Design review of an antibody Fv against a Saprospiraceae HPt domain protein

The target is an HPt domain-containing protein from Saprospiraceae, possibly one domain of a longer chain. The site considered here is a mostly helical surface that mixes hydrophobic, polar and charged side chains and extends to the C-terminal tail.

Target sequence: MEPSIDLTYIRRMAYMDDLLMVELLQNWVFDVNERIIFMEQAIQNNKSHHFFKIIHEIKTSFLIIGSGHGLKYCEFLMLNLSNGETLTHQDILKLKDIYTEIVQTIAIQKLNLKLI

Starting Fv, heavy chain (HC) and light chain (LC): VH: EVQLQESGPSLVKPSQTLSLTCSVTGDSLTSNLWSWIRKFPGNKLEYMGYISSRRRTRYHPSLKSRISITRDTSKNQYYLQLNSVTTEDTATYYCAREYLEYWGQGTSVTVSS VL: DIVLTQSPATLSVTPGDSVSLSCRASQSVFVYLHWYQQKSHESPRLLIKYAKYLDSGIPSRFSGSGSGTDFTLSINSVETEDFGMYFCQQSMSRHPTFGGGTKLEIK

Here is the predicted structure of the unmutated complex.
């Protein structure tokens, strides 16, 4: 059974420094949230030319945080877009569910580091 | 034990620059994030900004054109500079470690002619 | 900015009563919501981190709940030392914000 995220890469980037670790994790949370909001706006405003790029950026973010589930879901969405499909609200809801689980895990990691 | 203490003027005239100092003991400025928060009359709290261990700063958008947060690691002090103050900047100013379990006592600043 | 709306503005209680204070966010802050107590002429004190985790040294009569946009701070059997202001604060956005506060006062 795969863990929901794998922080090995981020720990290496932080040189095992807890403060830098917290900063990197916090920036991940902010950046992905902004990407999801932009995607919601693109769907609502029928801006389908943005979809592939947004999903690719989110996929890269899942790769950085070590989310295999998120990575595979983004790959699924990108394959669908390449086949002429579009993004729906259901696709966004599932992406938000994956993001929410990761965000909760990150909060626990920050508590374990005794940082807020 | 981490302690923070604000110091600076209690009265500043409109259009002048407010300058405050936070003196930190029990921790190094290079090991945490260091913030300024203010409380207006009427109990409204505003997060003004911070300076990081790597000297990166982040400011509230409404203050971005007039605020500066700097530090001097040799003195273990960090500073707030707020330009072009108005009476709306009258508040109690707190320094705090970003994770907000350590706060200074607060210093009351009145902006008045 | 994410707006945090606290209610009620004032809550008058007798020591021994149990109370709940509300904080509502204008958009989801997930679990990135924290609670502070501030007594007269004192600095804020952190009570609860990440919606529900008590900070070190905080009495167990305090508890927090919620996620997303709707959060509650509960005090089971209010003590005389608990009177003062209570603020919520979000750390989900790059620009943290505070709620307007709830004053807990003696009836």
């Amino acid at each position: 059974m795969e863990p929901s995220i794998d922080l090995t890469y981020i720990r290496r980037m932080a040189y095992m420094d807890d403060l830098l670790m917290v900063e990197l994790l916090q920036n991940w949370v902010f950046d992905v949230n902004e990407r999801i909001i932009f995607m919601e706006q693109a769907i609502q405003n029928n801006k389908s030319h943005h979809f592939f790029k947004i999903i690719h950026e989110i996929k890269t973010s899942f790769l950085i945080i070590g989310s295999g589930h998120g990575l595979k879901y983004c790959e699924f969405l990108m394959l669908n877009l390449s086949n002429g499909e579009t993004l729906t609200h259901q696709d966004i809801l599932k992406l938000k569910d994956i993001y929410t689980e990761i965000v909760q895990t990150i909060a626990i990691q920050k508590l374990n580091l005794k940082l807020i | 034990e981490v302690q923070l203490q604000e110091s600076g003027p209690s009265l500043v005239k409109p259009s002048q620059t407010l300058s405050l100092t936070c003196s930190v003991t029990g921790d190094s400025l290079t090991s945490n994030l260091w913030s300024w928060i203010r409380k207006f009359p009427g109990n409204k709290l505003e997060y003004m900004g911070y300076i990081s261990s790597r000297r990166r700063t982040r400011y509230h958008p409404s203050l971005k054109s007039r605020i500066s947060i700097t530090r001097d690691t040799s003195k273990n002090q960090y500073y707030l500079q707020l330009n072009s103050v108005t009476t709306e900047d009258t508040a109690t100013y707190y320094c705090a470690r970003e994770y907000l379990e350590y706060w200074g006592q607060g210093t009351s600043v009145t902006v008045s002619s | 900015d994410i707006v945090l709306t606290q209610s009620p503005a004032t809550l008058s209680v007798t020591p021994g009563d149990s109370v709940s204070l509300s904080c509502r966010a204008s958009q989801s802050v997930f679990v990135y919501l924290h609670w502070y107590q501030q007594k007269s002429h004192e600095s804020p004190r952190l009570l609860i981190k990440y919606a529900k985790y008590l900070d070190s040294g905080i009495p167990s009569r305090f508890s927090g709940s919620g996620s997303g946009t709707d959060f509650t701070l509960s005090i089971n059997s209010v003590e005389t030392e608990d009177f003062g202001m209570y603020f919520c604060q979000q750390s989900m956005s790059r620009h943290p914000t505070f709620g307007g506060g709830t004053k807990l006062e003696i009836k």

Numbering runs sequentially along each chain, and binder residues are marked HC or LC. All structures and binding outcomes are computer predictions, not measurements. Each mutant is made from and compared with the reference, the best design so far, which is initially the starting Fv.

Mutant 1. HC Tyr99→Leu removes an aromatic ring from CDR-H3, and LC Arg94→Glu reverses a charge in CDR-L3. The starting Fv has no reliable placement on the target, so none of its residues has identifiable partners. Per the model, the pair probably impairs recognition of the target. The mutant's placement is also uncertain, and the effects of the two replacements cannot be separated.

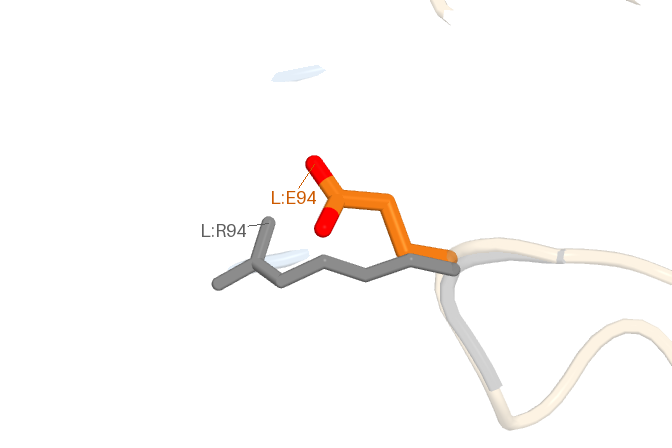
LC Arg94→Glu, with the reference overlaid on the mutant's pose and no target residue near enough to draw; close-ups show old side chains in gray, new ones in orange and target residues in blue. The close-ups each come from a single predicted structure, whose polar contacts are dashed; a bond that most other predictions lack is treated as absent in the text.

Mutant 2. LC Tyr32→Trp enlarges a CDR-L1 ring and removes its hydroxyl. The binder bearing it is predicted to stick to the target less well than the reference. No dependable pose emerges to show whether the added bulk or the lost hydroxyl matters.

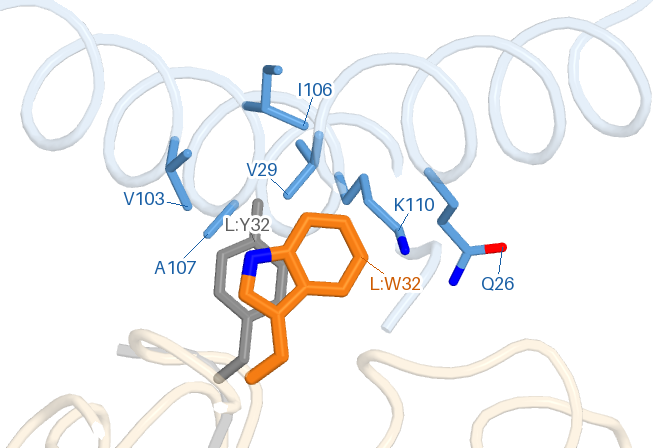
LC Tyr32→Trp, with target Gln26, Val29, Val103, Ile106, Ala107 and Lys110.

Mutant 3. LC Tyr50→Glu exchanges a CDR-L2 ring for a carboxylate. Introduced into this binder, it is a setback for predicted binding. The complex remains ill defined, though losing a broad aromatic surface is a plausible cost.

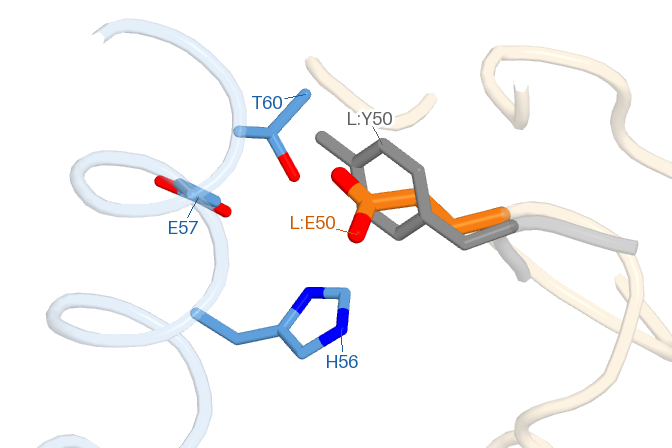
LC Tyr50→Glu, with the reference overlaid on the mutant's pose beside target His56, Glu57 and Thr60.

Mutant 4. HC Asn32→Val turns a polar amide in CDR-H1 into a branched hydrophobic group. The computed outcome is a loss of binding. Valine's side chain cannot form hydrogen bonds, which may matter, but there are no trustworthy contacts to confirm this.

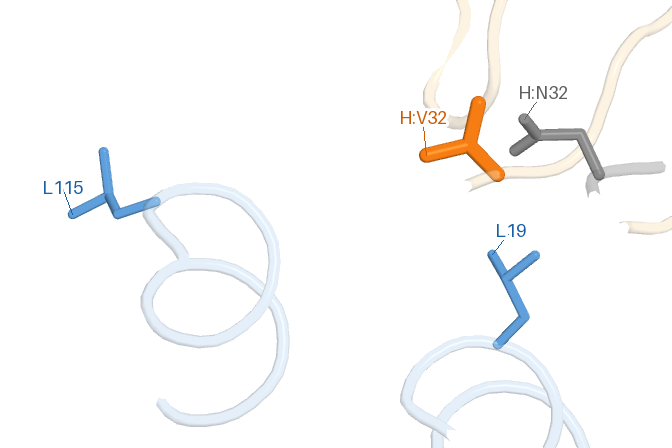
HC Asn32→Val, with target Leu19 and Leu115.

Mutant 5. HC Ser52→Asp puts a negative charge in place of a small CDR-H2 hydroxyl. According to the model, this probably weakens recognition. The Fv's position stays too uncertain to suggest why.

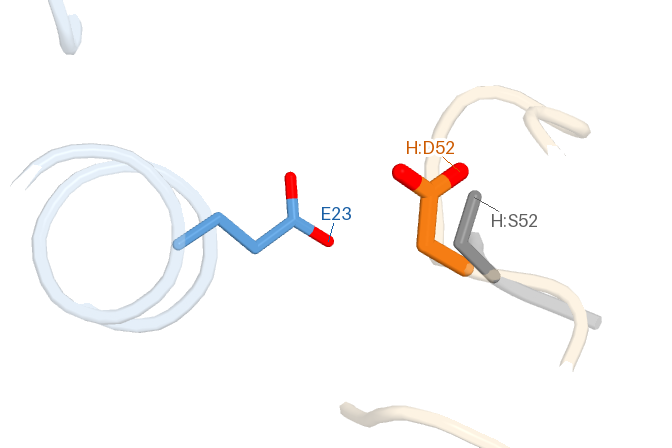
HC Ser52→Asp, with target Glu23.

Mutant 6. LC Tyr50→Trp keeps this CDR-L2 position aromatic while widening the ring. This binder is expected to hold the target less well than the reference. It has no settled pose, but the result suggests that aromatic character alone is insufficient here.

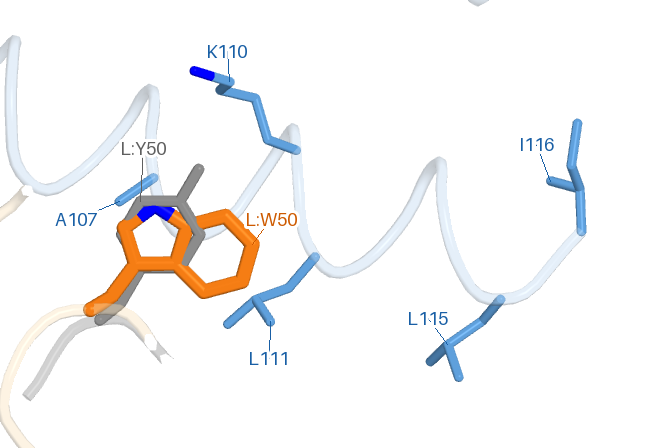
LC Tyr50→Trp, with target Ala107, Lys110, Leu111, Leu115 and Ile116.

Mutant 7. LC Tyr50→Leu offers a hydrophobic side chain with neither ring nor hydroxyl. The replacement sets modelled binding back, again without interpretable contacts. Since glutamate, tryptophan and leucine all fall short, tyrosine's combination of shape and hydroxyl may be what counts.

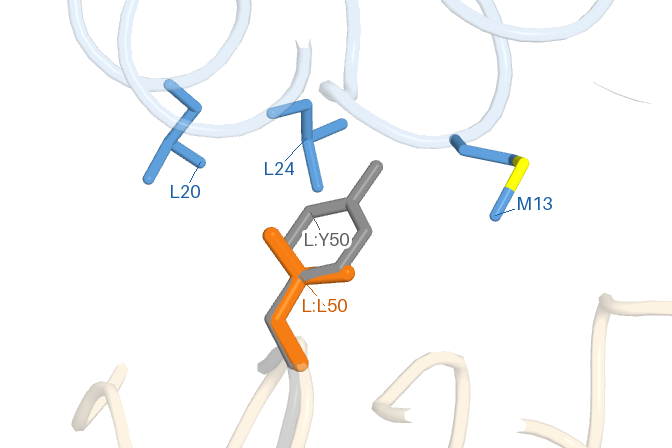
LC Tyr50→Leu, with the reference overlaid on the mutant's pose beside target Met13, Leu20 and Leu24.

Mutant 8. LC Tyr32→Arg trades the CDR-L1 ring for a long, positively charged side chain. The result is a predicted loss of binding. A flexible cation may be a poor substitute for a rigid ring, although the geometry is too doubtful to tell.

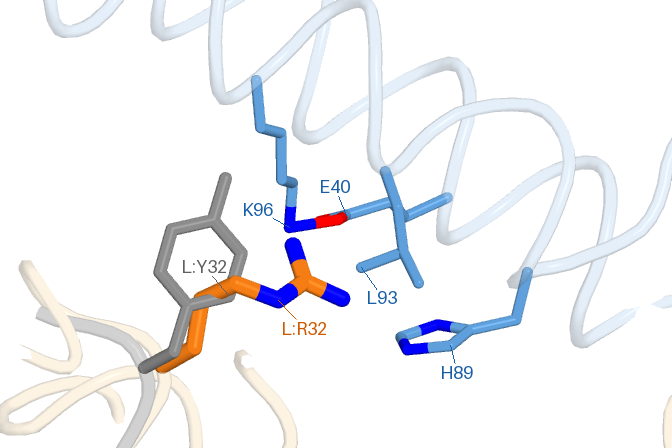
LC Tyr32→Arg, with the reference overlaid on the mutant's pose beside target Glu40, His89, Leu93 and Lys96.

Mutant 9. LC Tyr32→His supplies a smaller, more polar ring. Per the model, recognition probably suffers. Placement is still unresolved, and histidine may lack tyrosine's reach or packing surface.

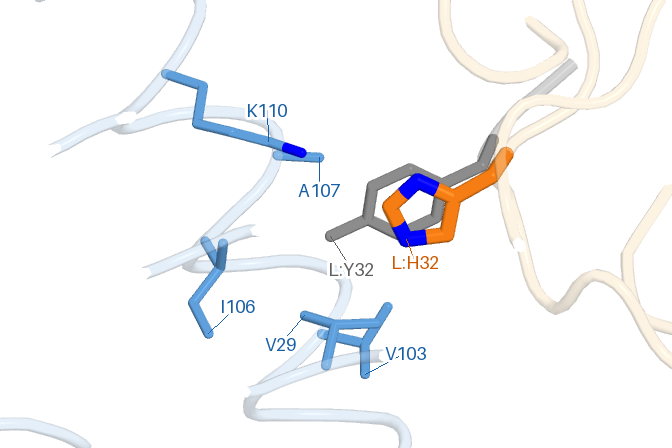
LC Tyr32→His, with target Val29, Val103, Ile106, Ala107 and Lys110.

Mutant 10. LC Tyr32→Ser retains a hydroxyl and removes the ring. The binder carrying it is predicted to attach more weakly than the reference. No contacts can be assigned, but a hydroxyl close to the backbone apparently cannot stand in for tyrosine.

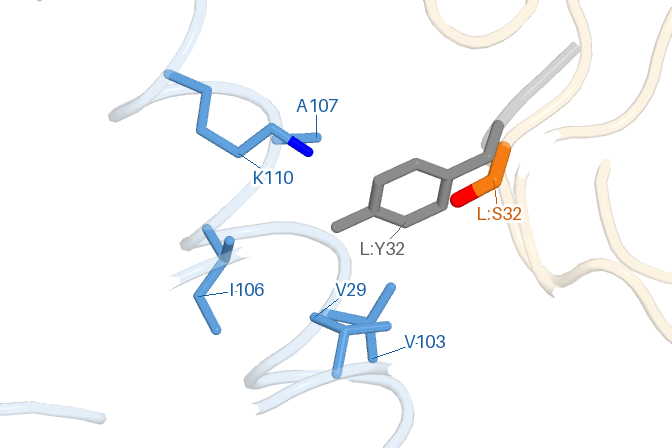
LC Tyr32→Ser, with target Val29, Val103, Ile106, Ala107 and Lys110.

Mutant 11. HC Glu101→Arg reverses a CDR-H3 charge, while LC Tyr32→Thr puts a small, branched residue in CDR-L1. Together they are a setback for computed binding, and the pose remains undetermined. This fits the other LC Tyr32 results, although the charge reversal could also contribute. The starting Fv is still the reference.

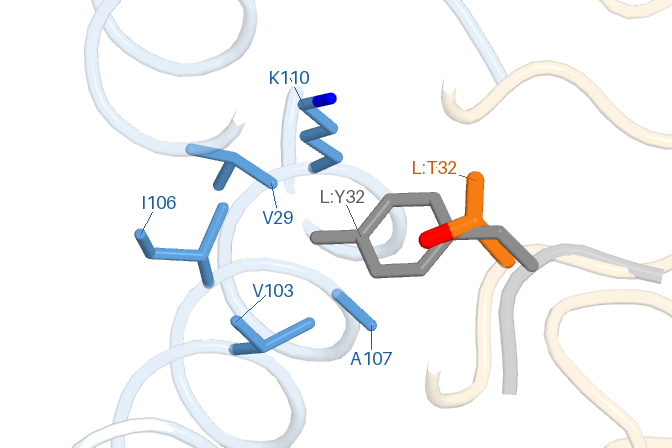
LC Tyr32→Thr, with target Val29, Val103, Ile106, Ala107 and Lys110.

Mutant 12. LC Phe30→Ala cuts a CDR-L1 aromatic side chain back to a methyl group. The outcome is a predicted gain in binding, and this mutant becomes the reference. The Fv now takes a definable position, with LC Ala30 just grazing target Val103. So light a contact is unlikely to supply the gain itself, and the phenyl ring may instead have obstructed the loop's approach to the helix.

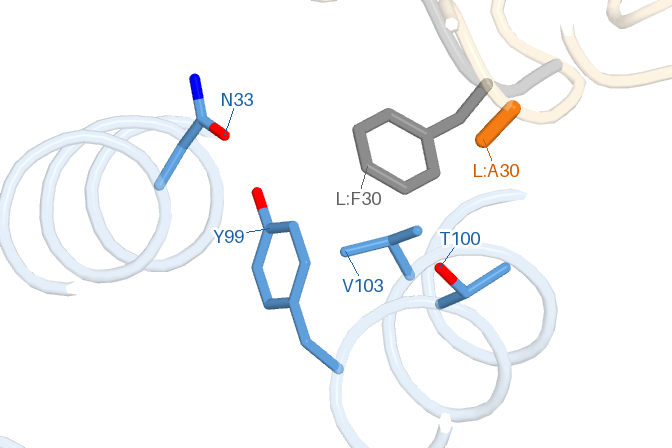
LC Phe30→Ala, with target Asn33, Tyr99, Thr100 and Val103.

Mutant 13. HC Ser53→Ala in CDR-H2 accompanies LC Met92→Leu in CDR-L3. The serine brushes target Leu19 and Glu23, and the methionine rests against target Val29 and Tyr99. Per the model, the pair probably enhances recognition, and both enter the reference. HC Ala53 has no persistent partner, LC Leu92 still lies against target Val29, and LC Tyr32 gains a hydrogen bond to the backbone of target Ala107. The Fv may seat itself better, but neither replacement can be credited alone.

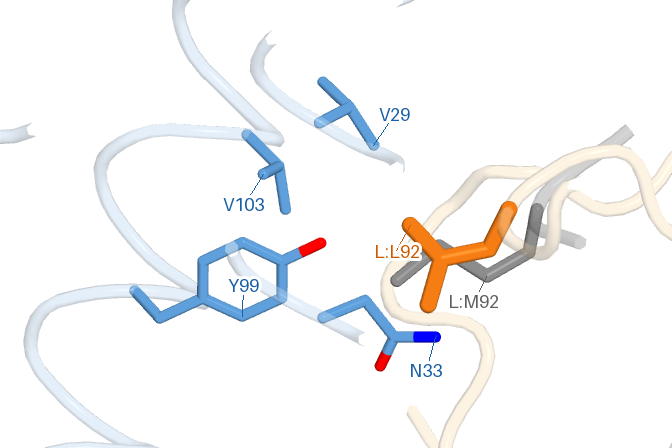
LC Met92→Leu, with target Val29, Asn33, Tyr99 and Val103.

Mutant 14. HC Asn32→Arg lengthens a CDR-H1 residue that hydrogen-bonds to target Lys114 and gives it a positive charge. The binder bearing it is predicted to stick better than the reference and takes its place. The arginine bonds instead to the backbone of target Leu115. A long hydrogen-bond donor probably suits the exposed backbone of the tail, which would also fit valine's poorer result here.

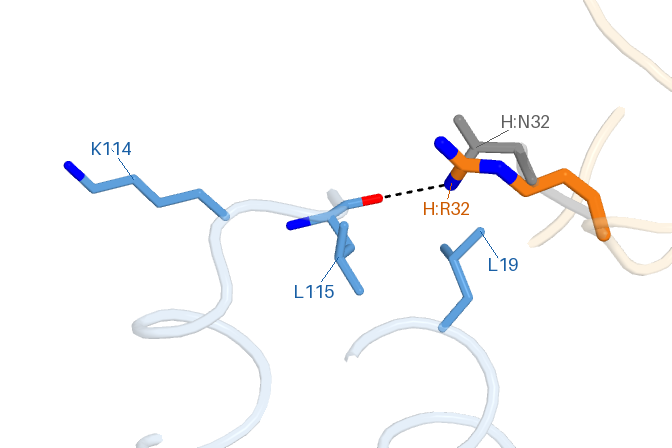
HC Asn32→Arg, with target Leu19, Lys114 and Leu115.

Mutant 15. LC Tyr53→His alters a CDR-L2 ring that leans on target Leu111. Introduced into this binder, it is a large setback for predicted binding and is not kept. The Fv can no longer be placed reliably. The smaller, more polar ring probably covers the leucine less well.

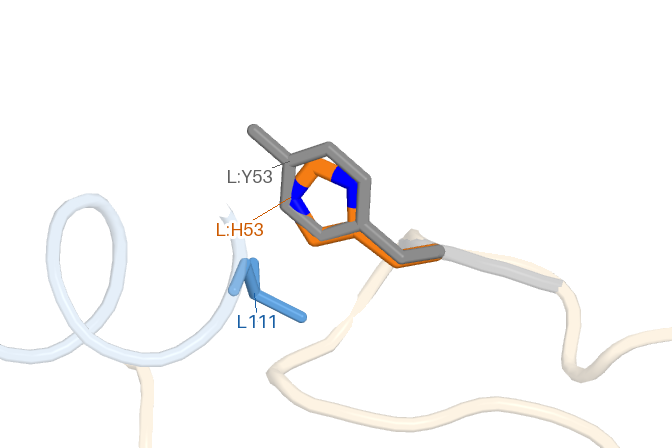
LC Tyr53→His, with the mutant overlaid on the reference pose beside target Leu111.

Mutant 16. LC Lys49→Arg changes a framework residue that contacts target Leu111 and hydrogen-bonds to the backbone of target Ile116. The computed outcome is a large loss of binding, so the reference stands. The pose becomes uncertain even though the charge is preserved. Arginine's broad guanidinium group may not fit where lysine's compact amine meets the end of the target chain.

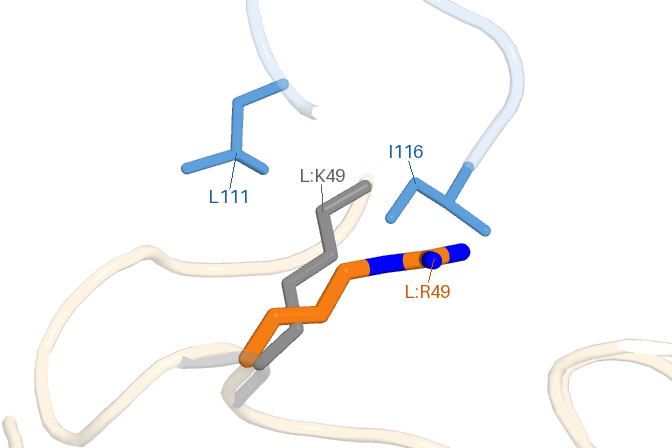
LC Lys49→Arg, with the mutant overlaid on the reference pose beside target Leu111 and Ile116.

Mutant 17. HC Leu33→Val shortens a CDR-H1 residue that has no consistent contact with the target. Per the model, this probably impairs recognition severely, and the leucine stays. Valine has no regular partner either, yet LC Leu92 loses its packing against target Val29. Local contacts do not explain the loss, which may reflect a shift in loop shape or in the pairing of HC and LC.

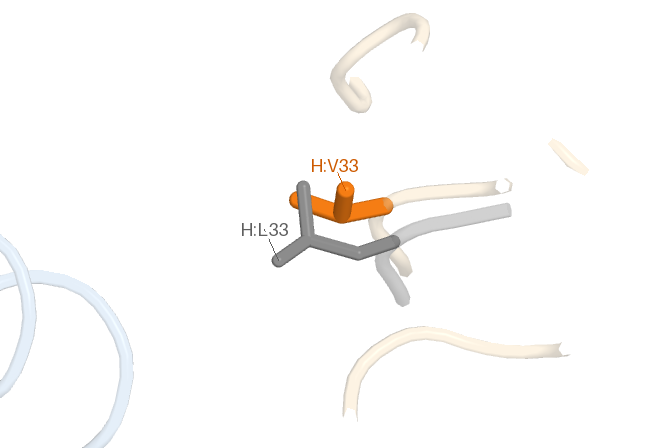
HC Leu33→Val, with no target residue near enough to draw.

The best design is mutant 14, which carries HC Asn32→Arg, HC Ser53→Ala, LC Phe30→Ala and LC Met92→Leu. Its predicted binding is far better than that of the starting Fv, and its interface is modelled with moderate confidence.

Final sequence: VH: EVQLQESGPSLVKPSQTLSLTCSVTGDSLTSRLWSWIRKFPGNKLEYMGYISARRRTRYHPSLKSRISITRDTSKNQYYLQLNSVTTEDTATYYCAREYLEYWGQGTSVTVSS VL: DIVLTQSPATLSVTPGDSVSLSCRASQSVAVYLHWYQQKSHESPRLLIKYAKYLDSGIPSRFSGSGSGTDFTLSINSVETEDFGMYFCQQSLSRHPTFGGGTKLEIK

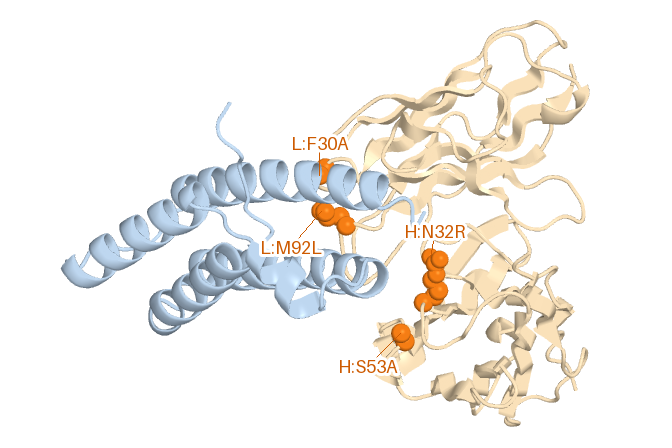
The final complex, with the target in pale blue, the binder in pale orange and side chains that differ from the start as orange spheres.

The predictions favor an interface carried mainly by the LC, with tyrosines laid over the target's hydrophobic helical surface. LC Tyr32 covers target Val29, Val103 and Ala107 and hydrogen-bonds to the backbone of the last two. LC Tyr50 meets target Ala107, Leu111 and Ile116 and hydrogen-bonds to target Lys110, while LC Tyr53 also covers target Leu111. Aliphatic residues suit the neighboring positions: a small alanine at LC 30, LC Val31 against target Gln104, and LC Leu92 against target Val29, Tyr99 and Val103.

Around this patch, the favored design uses positively charged hydrogen-bond donors. HC Arg32 and LC Lys49 engage the backbone of target Leu115 and Ile116 respectively, while the ring of HC Tyr99 rests on target Lys110 and Ile116. LC Arg94 lies against target Phe30 and forms salt bridges with target Asp31 and Glu34.

The predictions argue against phenylalanine at LC 30, valine at HC 32 and aspartate at HC 52. They also favor keeping LC Tyr32 and Tyr50, although alternatives there are tested only in the poorly placed starting Fv. Seemingly conservative replacements deserve particular caution, since histidine at LC 53, arginine at LC 49 and valine at HC 33 each carry a large cost in predicted binding.